# Designing a minibinder against a DUF1318 domain-containing protein

The target, a DUF1318 domain-containing protein from Verrucomicrobiota: MMMILNPQLLNDLYMKSYNYLKPAFLSILFLGMGVHAFADYASRMKERLPALVESKDQGLVGEGTDGFVYLREGSSEKVKDMVSSENEDRKLLFKAMASKTGGSVDDVATKFSKALVTKSKKGHWFRKSSGEWMQRK

The starting binder, 66 residues long: EEAEELLEELEEYTEIDYDDIDDIDEETQEEFEELLLEYGAVMAEKSSPEDAEAIEYFVKYIVGEN

Predicted starting complex, target first:
């Protein structure tokens, strides 16, 4: 689907593509901004959640005590890419929250990591800062 | 200011030892979740629409609200 370089665009613009082949409304179409086809990071996180949960259920990933997700043994390249994308989006989220309180990204991330681990289900894994893996009971 | 106070209250819950994580009682967990929900609401109010959406999603994911 999205092959373009920059969210500013995007688009499927041949839109001009536009579907719109009716000539009478060119001025209106000209005022329209290009359609932004990329999901924002909030949407990406929401769409990714089922895959993340499935990976946790399979023991392929776990929550770190630093607020980020870590790979476990047996993970595929697909799971690896998913984790990278999730952590990029979490970084944006933690930065957004930290900027409002004057606190550090690490401080915010650490507080949410505690909650993420506490709410994880029996059998899910979490990773301590030492690198030690623990499994919820 | 309000967000800073909530973050400070959350600090008490970060002292829970991960070795004891399976032994946290329900009341302590509920208090932690209530603080996170309140913190998320305050931060979302102060944020751009995109950031607010992400914050609300993430906090709801943690506390199990959809």
């Amino acid at each position: 689907m999205m092959m373009i370089l920059n969210p500013q665009l995007l688009n499927d613009l041949y839109m001009k593509s536009y579907n719109y082949l009716k000539p009478a409304f060119l001025s209106i179409l000209f005022l329209g901004m290009g359609v932004h086809a990329f999901a924002d990071y909030a949407s990406r996180m929401k769409e990714r959640l089922p895959a993340l949960v499935e990976s946790k259920d399979q023991g392929l990933v776990g929550e770190g005590t630093d607020g980020f997700v870590y790979l476990r043994e047996g993970s595929s390249e697909k799971v690896k890419d998913m984790v990278s994308s999730e952590n990029e989006d979490r970084k944006l989220l933690f930065k957004a929250m930290a900027s409002k309180t004057g606190g550090s990204v690490d401080d915010v991330a650490t507080k949410f990591s505690k909650a993420l681990v506490t709410k994880s289900k029996k059998g899910h894994w979490f990773r301590k800062s030492s690198g030690e893996w623990m499994q919820r009971k | 200011e309000e967000a800073e106070e909530l973050l400070e209250e959350l600090e008490e819950y970060t002292e829970i030892d991960y070795d004891d994580i399976d032994d946290i009682d329900e009341e302590t967990q509920e208090e932690f979740e209530e603080l996170l929900l309140e913190y998320g609401a305050v931060m979302a109010e102060k944020s751009s629409p995109e950031d607010a959406e992400a914050i609300e999603y993430f906090v709801k994911y943690i506390v199990g609200e959809n």

The site is largely helical. Target M45, L93, F94, M97, F112 and L116 form a hydrophobic patch, with K100, K111, K114 and K119 nearby. The binder meets it with three helices and the loop after helix 1.

All structures and effects on binding described here are computed, not measured. Each variant is made from the current lead, the best design so far, and compared with it.

## 1. L7F

Problem: What does L7F, in binder helix 1, do to binding?

Solution: The variant is predicted to bind more tightly and becomes the current lead. Leucine touches target T101 and K111, while phenylalanine also reaches G103, D107 and V108. The broader ring probably covers this surface better.

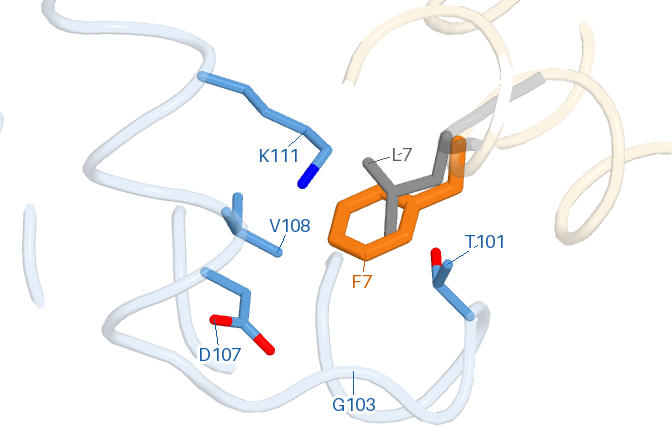
L7F, with the old side chain in gray, the new one in orange and target T101, G103, D107, V108 and K111 in blue. Dashes in these pictures mark polar contacts in a single prediction; the text goes by what most predictions agree on, which may be fewer bonds.

## 2. I16W and D22H

Problem: How does the binder loop take I16W with D22H?

Solution: Predicted binding is weaker, so both are dropped. Tryptophan keeps the backbone hydrogen bond to target K114 and packs against it. Histidine, however, loses aspartate's salt bridge to target R136 and hydrogen bond to the K137 backbone. That may be the cost, though neither change is tested alone.

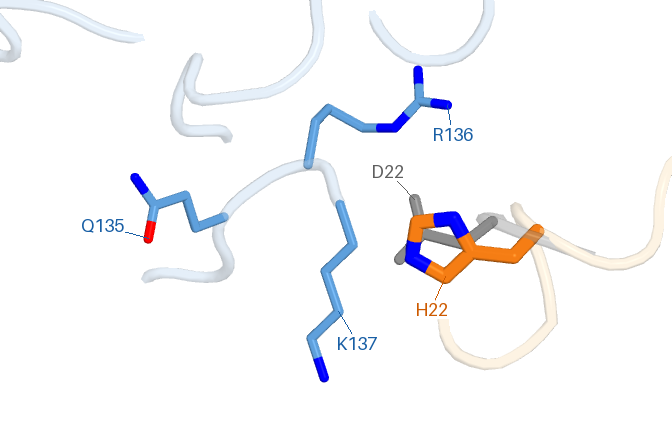
D22H beside target Q135, R136 and K137.

## 3. K46I

Problem: What follows from K46I in binder helix 2?

Solution: The variant is predicted to bind far more weakly and is discarded. Lysine only grazes target K100, whereas isoleucine rests against it. Binder Y39 loses a hydrogen bond to target T101, but these small shifts hardly explain so large a drop.

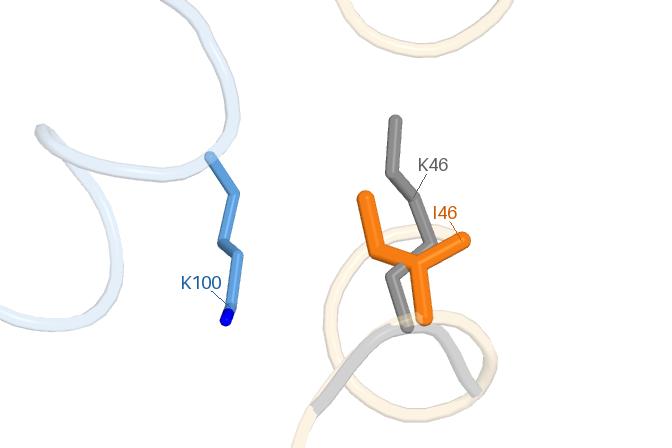
K46I next to target K100.

## 4. F32Y and E33Y

Problem: How does binder helix 2 fare with F32Y and E33Y?

Solution: The pair is predicted to bind more tightly, and both carry forward. Y32 keeps phenylalanine's packing against target K114 and A115 and adds hydrogen bonds to the K111 and A115 backbone. Y33 trades glutamate's salt bridge with target K119 for contact with A115 and a hydrogen bond to T118. Tyrosine's combination of ring and hydroxyl seems to suit this helix face.

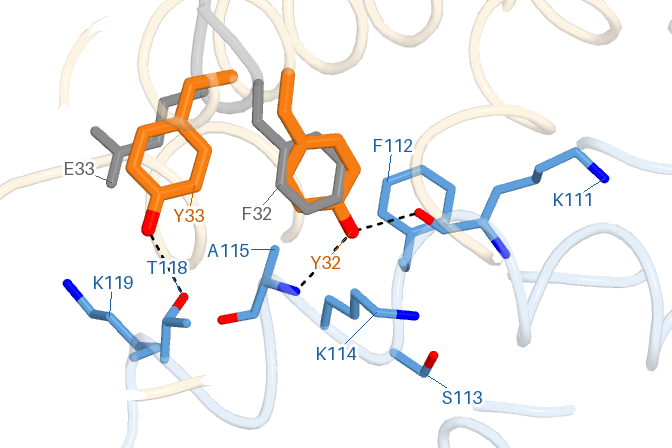
F32Y and E33Y along target K111 to A115, T118 and K119.

## 5. F7Y and F58Y

Problem: What happens with F7Y in binder helix 1 and F58Y in helix 3?

Solution: Much weaker binding is predicted, and neither is kept. Y7 gains a hydrogen bond to target D107 but leaves V108. Y58 bonds to target R90 but leaves L116. Hydroxyls may be costly among hydrophobic neighbours, although either change could be responsible.

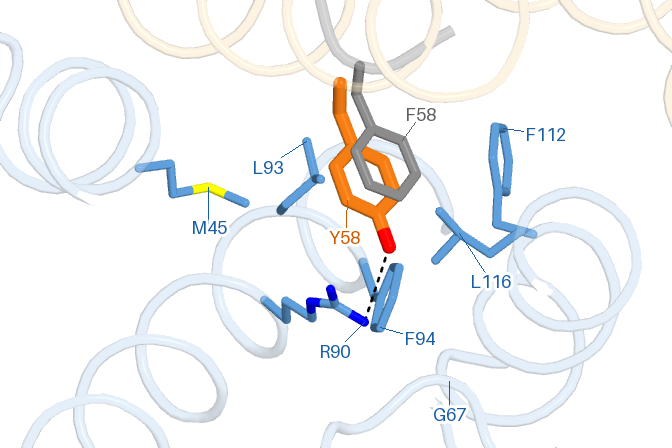
F58Y among target M45, R90, L93, F94, F112 and L116.

## 6. I62M

Problem: What is the effect of I62M in binder helix 3?

Solution: The variant is predicted to bind more weakly, so isoleucine stays. Both side chains touch target F112, A115 and L116, though binder N66 loses contact with target K119. The contacts explain little; perhaps the stiffer, branched isoleucine fits better.

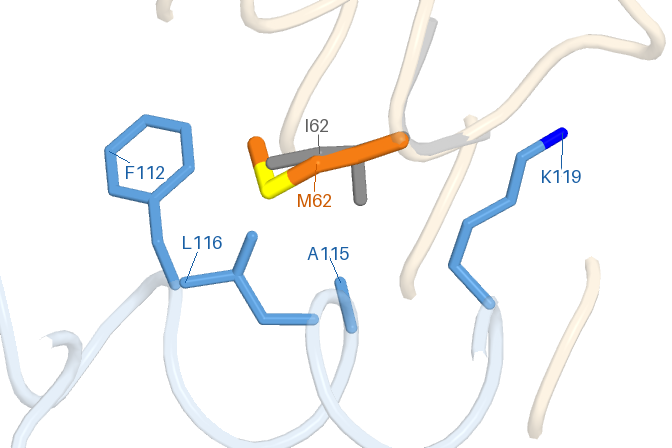
I62M near target F112, A115, L116 and K119.

## 7. Y39F

Problem: How does Y39F, in binder helix 2, affect binding?

Solution: Predicted binding is about the same, and the current lead stands. Phenylalanine gives up tyrosine's hydrogen bond to target T101 and contact with M97, but packs against T101 and still meets F112. The hydroxyl appears dispensable.

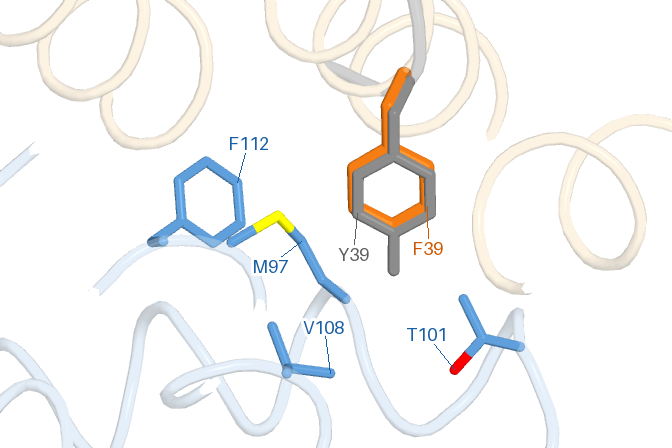
Y39F with target M97, T101, V108 and F112.

## 8. K46I

Problem: What does K46I do in binder helix 2 now that Y32 and Y33 are present?

Solution: Again the variant is predicted to bind far more weakly and is dropped. Either side chain contacts target K100. Binder F7 and Y39 lose their links to target T101, yet Y39F sheds the same hydrogen bond harmlessly. The contacts leave the preference for lysine unexplained.

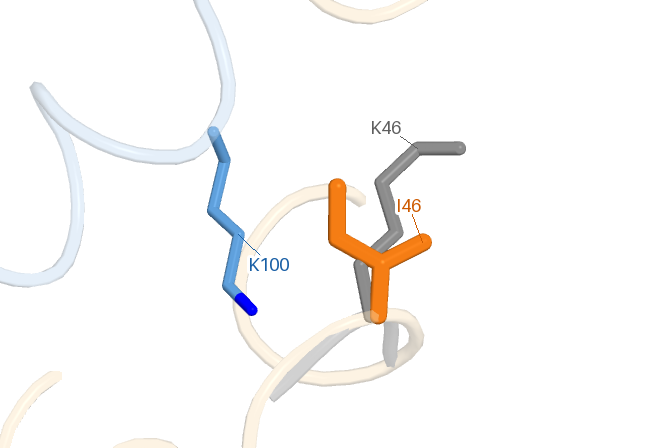
K46I beside target K100, with the old binder laid onto the new pose.

## 9. Y32Q

Problem: What comes of Y32Q in binder helix 2?

Solution: Binding is predicted to be far weaker, so tyrosine remains. Glutamine still touches target K114 and A115 but makes none of tyrosine's backbone hydrogen bonds. Binder Y33 also loses target A115 and T118, suggesting that the ring at 32 helps seat its neighbour.

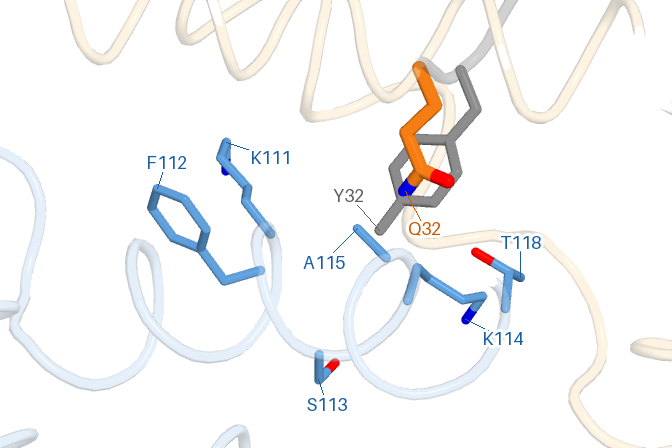
Y32Q against target K111 to A115 and T118.

## 10. Y33F

Problem: How does binder helix 2 respond to Y33F?

Solution: This variant is predicted to bind more weakly and is set aside. The ring still meets target A115, but the hydrogen bond to T118 disappears. Since only the hydroxyl is removed, that bond probably contributes.

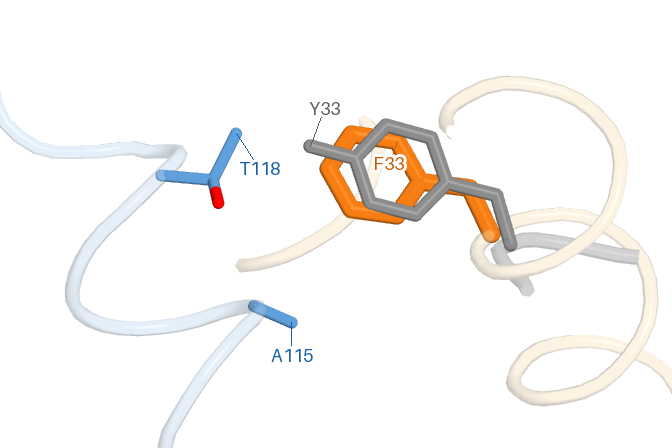
Y33F facing target A115 and T118.

## 11. E11R and Y13K

Problem: What do E11R and Y13K do in binder helix 1?

Solution: Together they are predicted to bind much more weakly, and both are dropped. Arginine replaces a salt bridge to target K111 with neighbouring positive charges. K13 makes no lasting contact, losing Y13's backbone hydrogen bond to target K114. Repulsion from these lysines is plausible, but the changes cannot be separated.

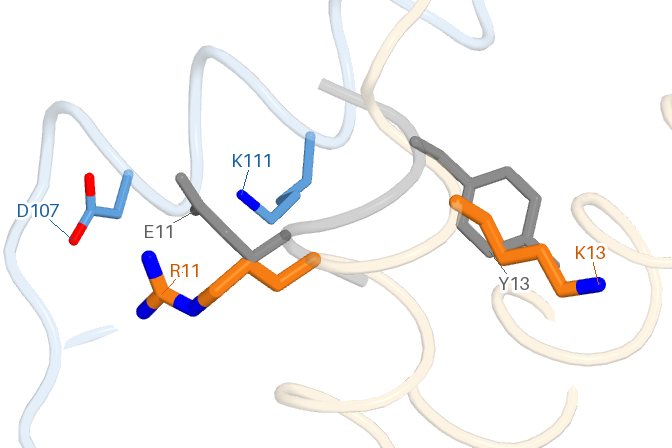
E11R and Y13K, shown with target D107 and K111.

## 12. Y18E and Y39F

Problem: What results from Y18E in the binder loop together with Y39F in helix 2?

Solution: The variant is predicted to bind more tightly and becomes the current lead, with both changes. Y18 packs against target T65, K114, V117 and F126 and hydrogen-bonds to S113 and the K114 backbone. Glutamate instead hydrogen-bonds to target T65 and S129 and lies against K128, whose charge may welcome it. F39 again packs against target T101 and F112. Since Y39F alone is neutral, Y18E probably supplies the gain.

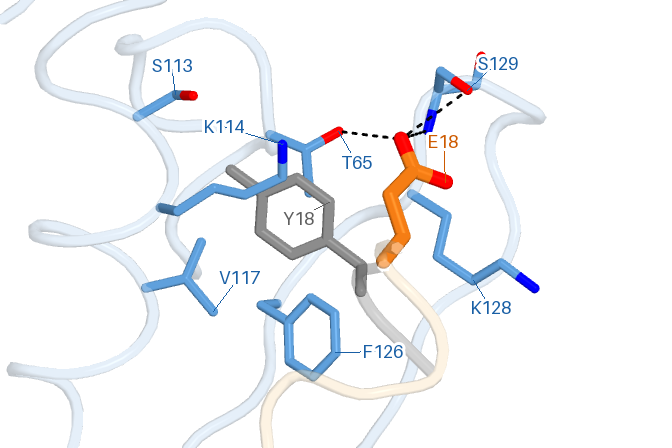
Y18E among target T65, S113, K114, V117, F126, K128 and S129.

## 13. F58W

Problem: What does F58W do in binder helix 3?

Solution: Predicted binding is essentially unchanged, so F58 stays. Tryptophan keeps the contacts with target M45, L93, F94, F112 and L116 and adds R90. The pocket apparently accepts a larger ring without rewarding it.

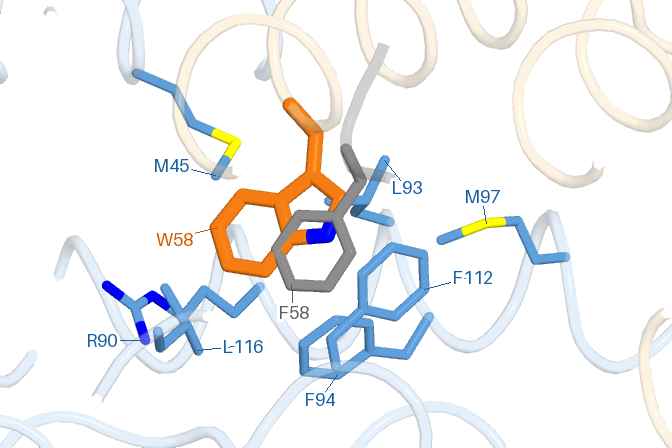
F58W among target M45, R90, L93, F94, M97, F112 and L116.

## 14. L36K

Problem: How does the design fare with L36K in binder helix 2?

Solution: It is predicted to bind far more weakly, and leucine is retained. Lysine keeps leucine's contact with target F112 and adds A115, but likely buries a charge on this nonpolar surface. Binder Y32 and Y33 also lose their hydrogen bonds to target A115 and T118, respectively.

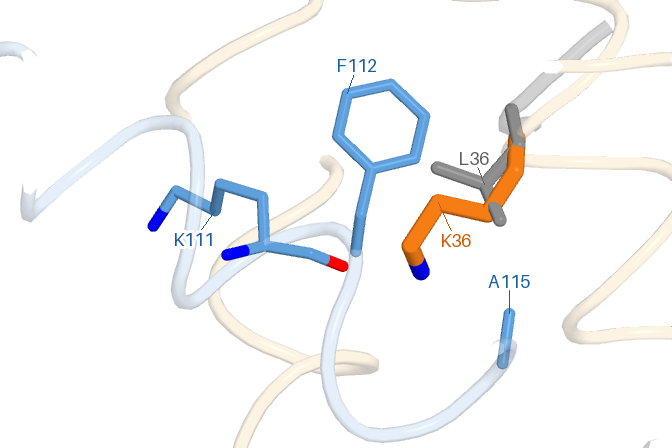
L36K beside target K111, F112 and A115.

## 15. Y57W and F58W

Problem: What happens when binder helix 3 carries Y57W and F58W?

Solution: Weaker binding is predicted, and neither carries forward. W57 keeps target M45 and K46 but exchanges L49 for F38, while W58 again adds R90. Binder T14 and I16 lose backbone hydrogen bonds to target K114. F58W alone is neutral, which points to Y57W or to crowding between the rings.

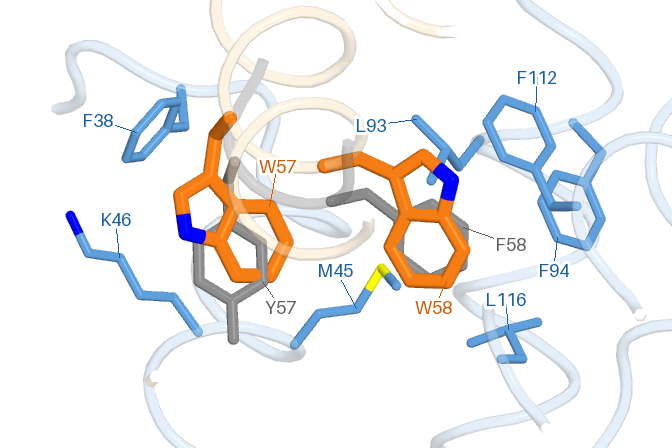
Y57W and F58W with target F38, M45, K46, L93, F94, F112 and L116.

## 16. E53R and V59K

Problem: What is the effect of E53R with V59K in binder helix 3?

Solution: The variant is predicted to bind much more weakly and is discarded. Arginine turns a like-charge approach to target D40 into a salt bridge, but loses glutamate's bridge to target K46. Lysine abandons valine's contact with target F112, and the binder shifts position. A charge at the hydrophobic patch may be the problem, though neither change is isolated.

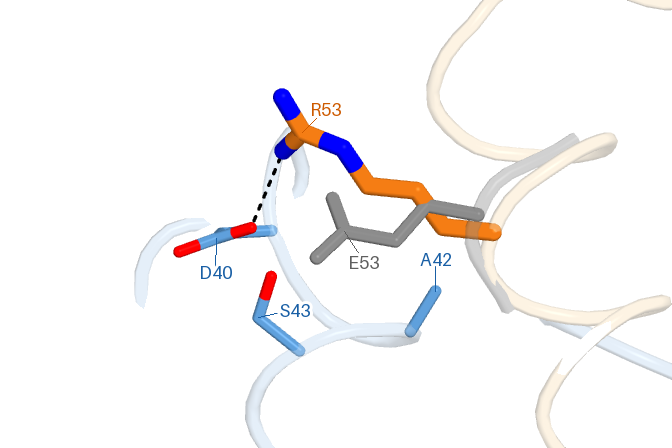
E53R near target D40, A42 and S43, with the old binder laid onto the new pose.

## The best design

Variant 12 is the best overall, carrying L7F, Y18E, F32Y, E33Y and Y39F. It is predicted to bind far more tightly than the start, with a confidently modelled interface.

Its sequence: EEAEELFEELEEYTEIDEDDIDDIDEETQEEYYELLLEFGAVMAEKSSPEDAEAIEYFVKYIVGEN

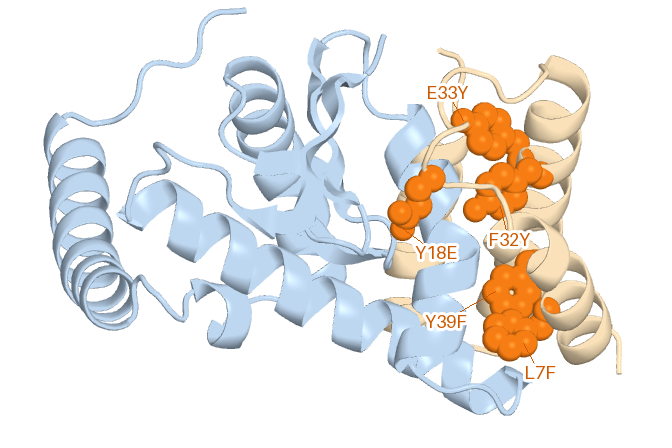
The final complex, with the target pale blue, the binder pale orange and side chains that differ from the start as orange spheres.

## What this target wants

The predictions favor a hydrophobic centre, with binder L36, F58, V59 and I62 against target F112, and a ring at 39 that needs no hydroxyl. They favor phenylalanine at binder 7, and tyrosines at 32 and 33 that hydrogen-bond to the target helix from K111 to T118. Around this centre, the best design places acidic binder E11, E18, D19, D22 and E53 near target lysines and arginine. Binder K46 is also favored, for unclear reasons.

The predictions disfavor lysine at binder 36, isoleucine at 46, glutamine at 32, phenylalanine at 33 and methionine at 62. On evidence from paired changes only, they also argue against positive charge at 11, 13, 53 and 59, hydroxyls at 7 and 58, tryptophan at 57 and losing the acid at 22.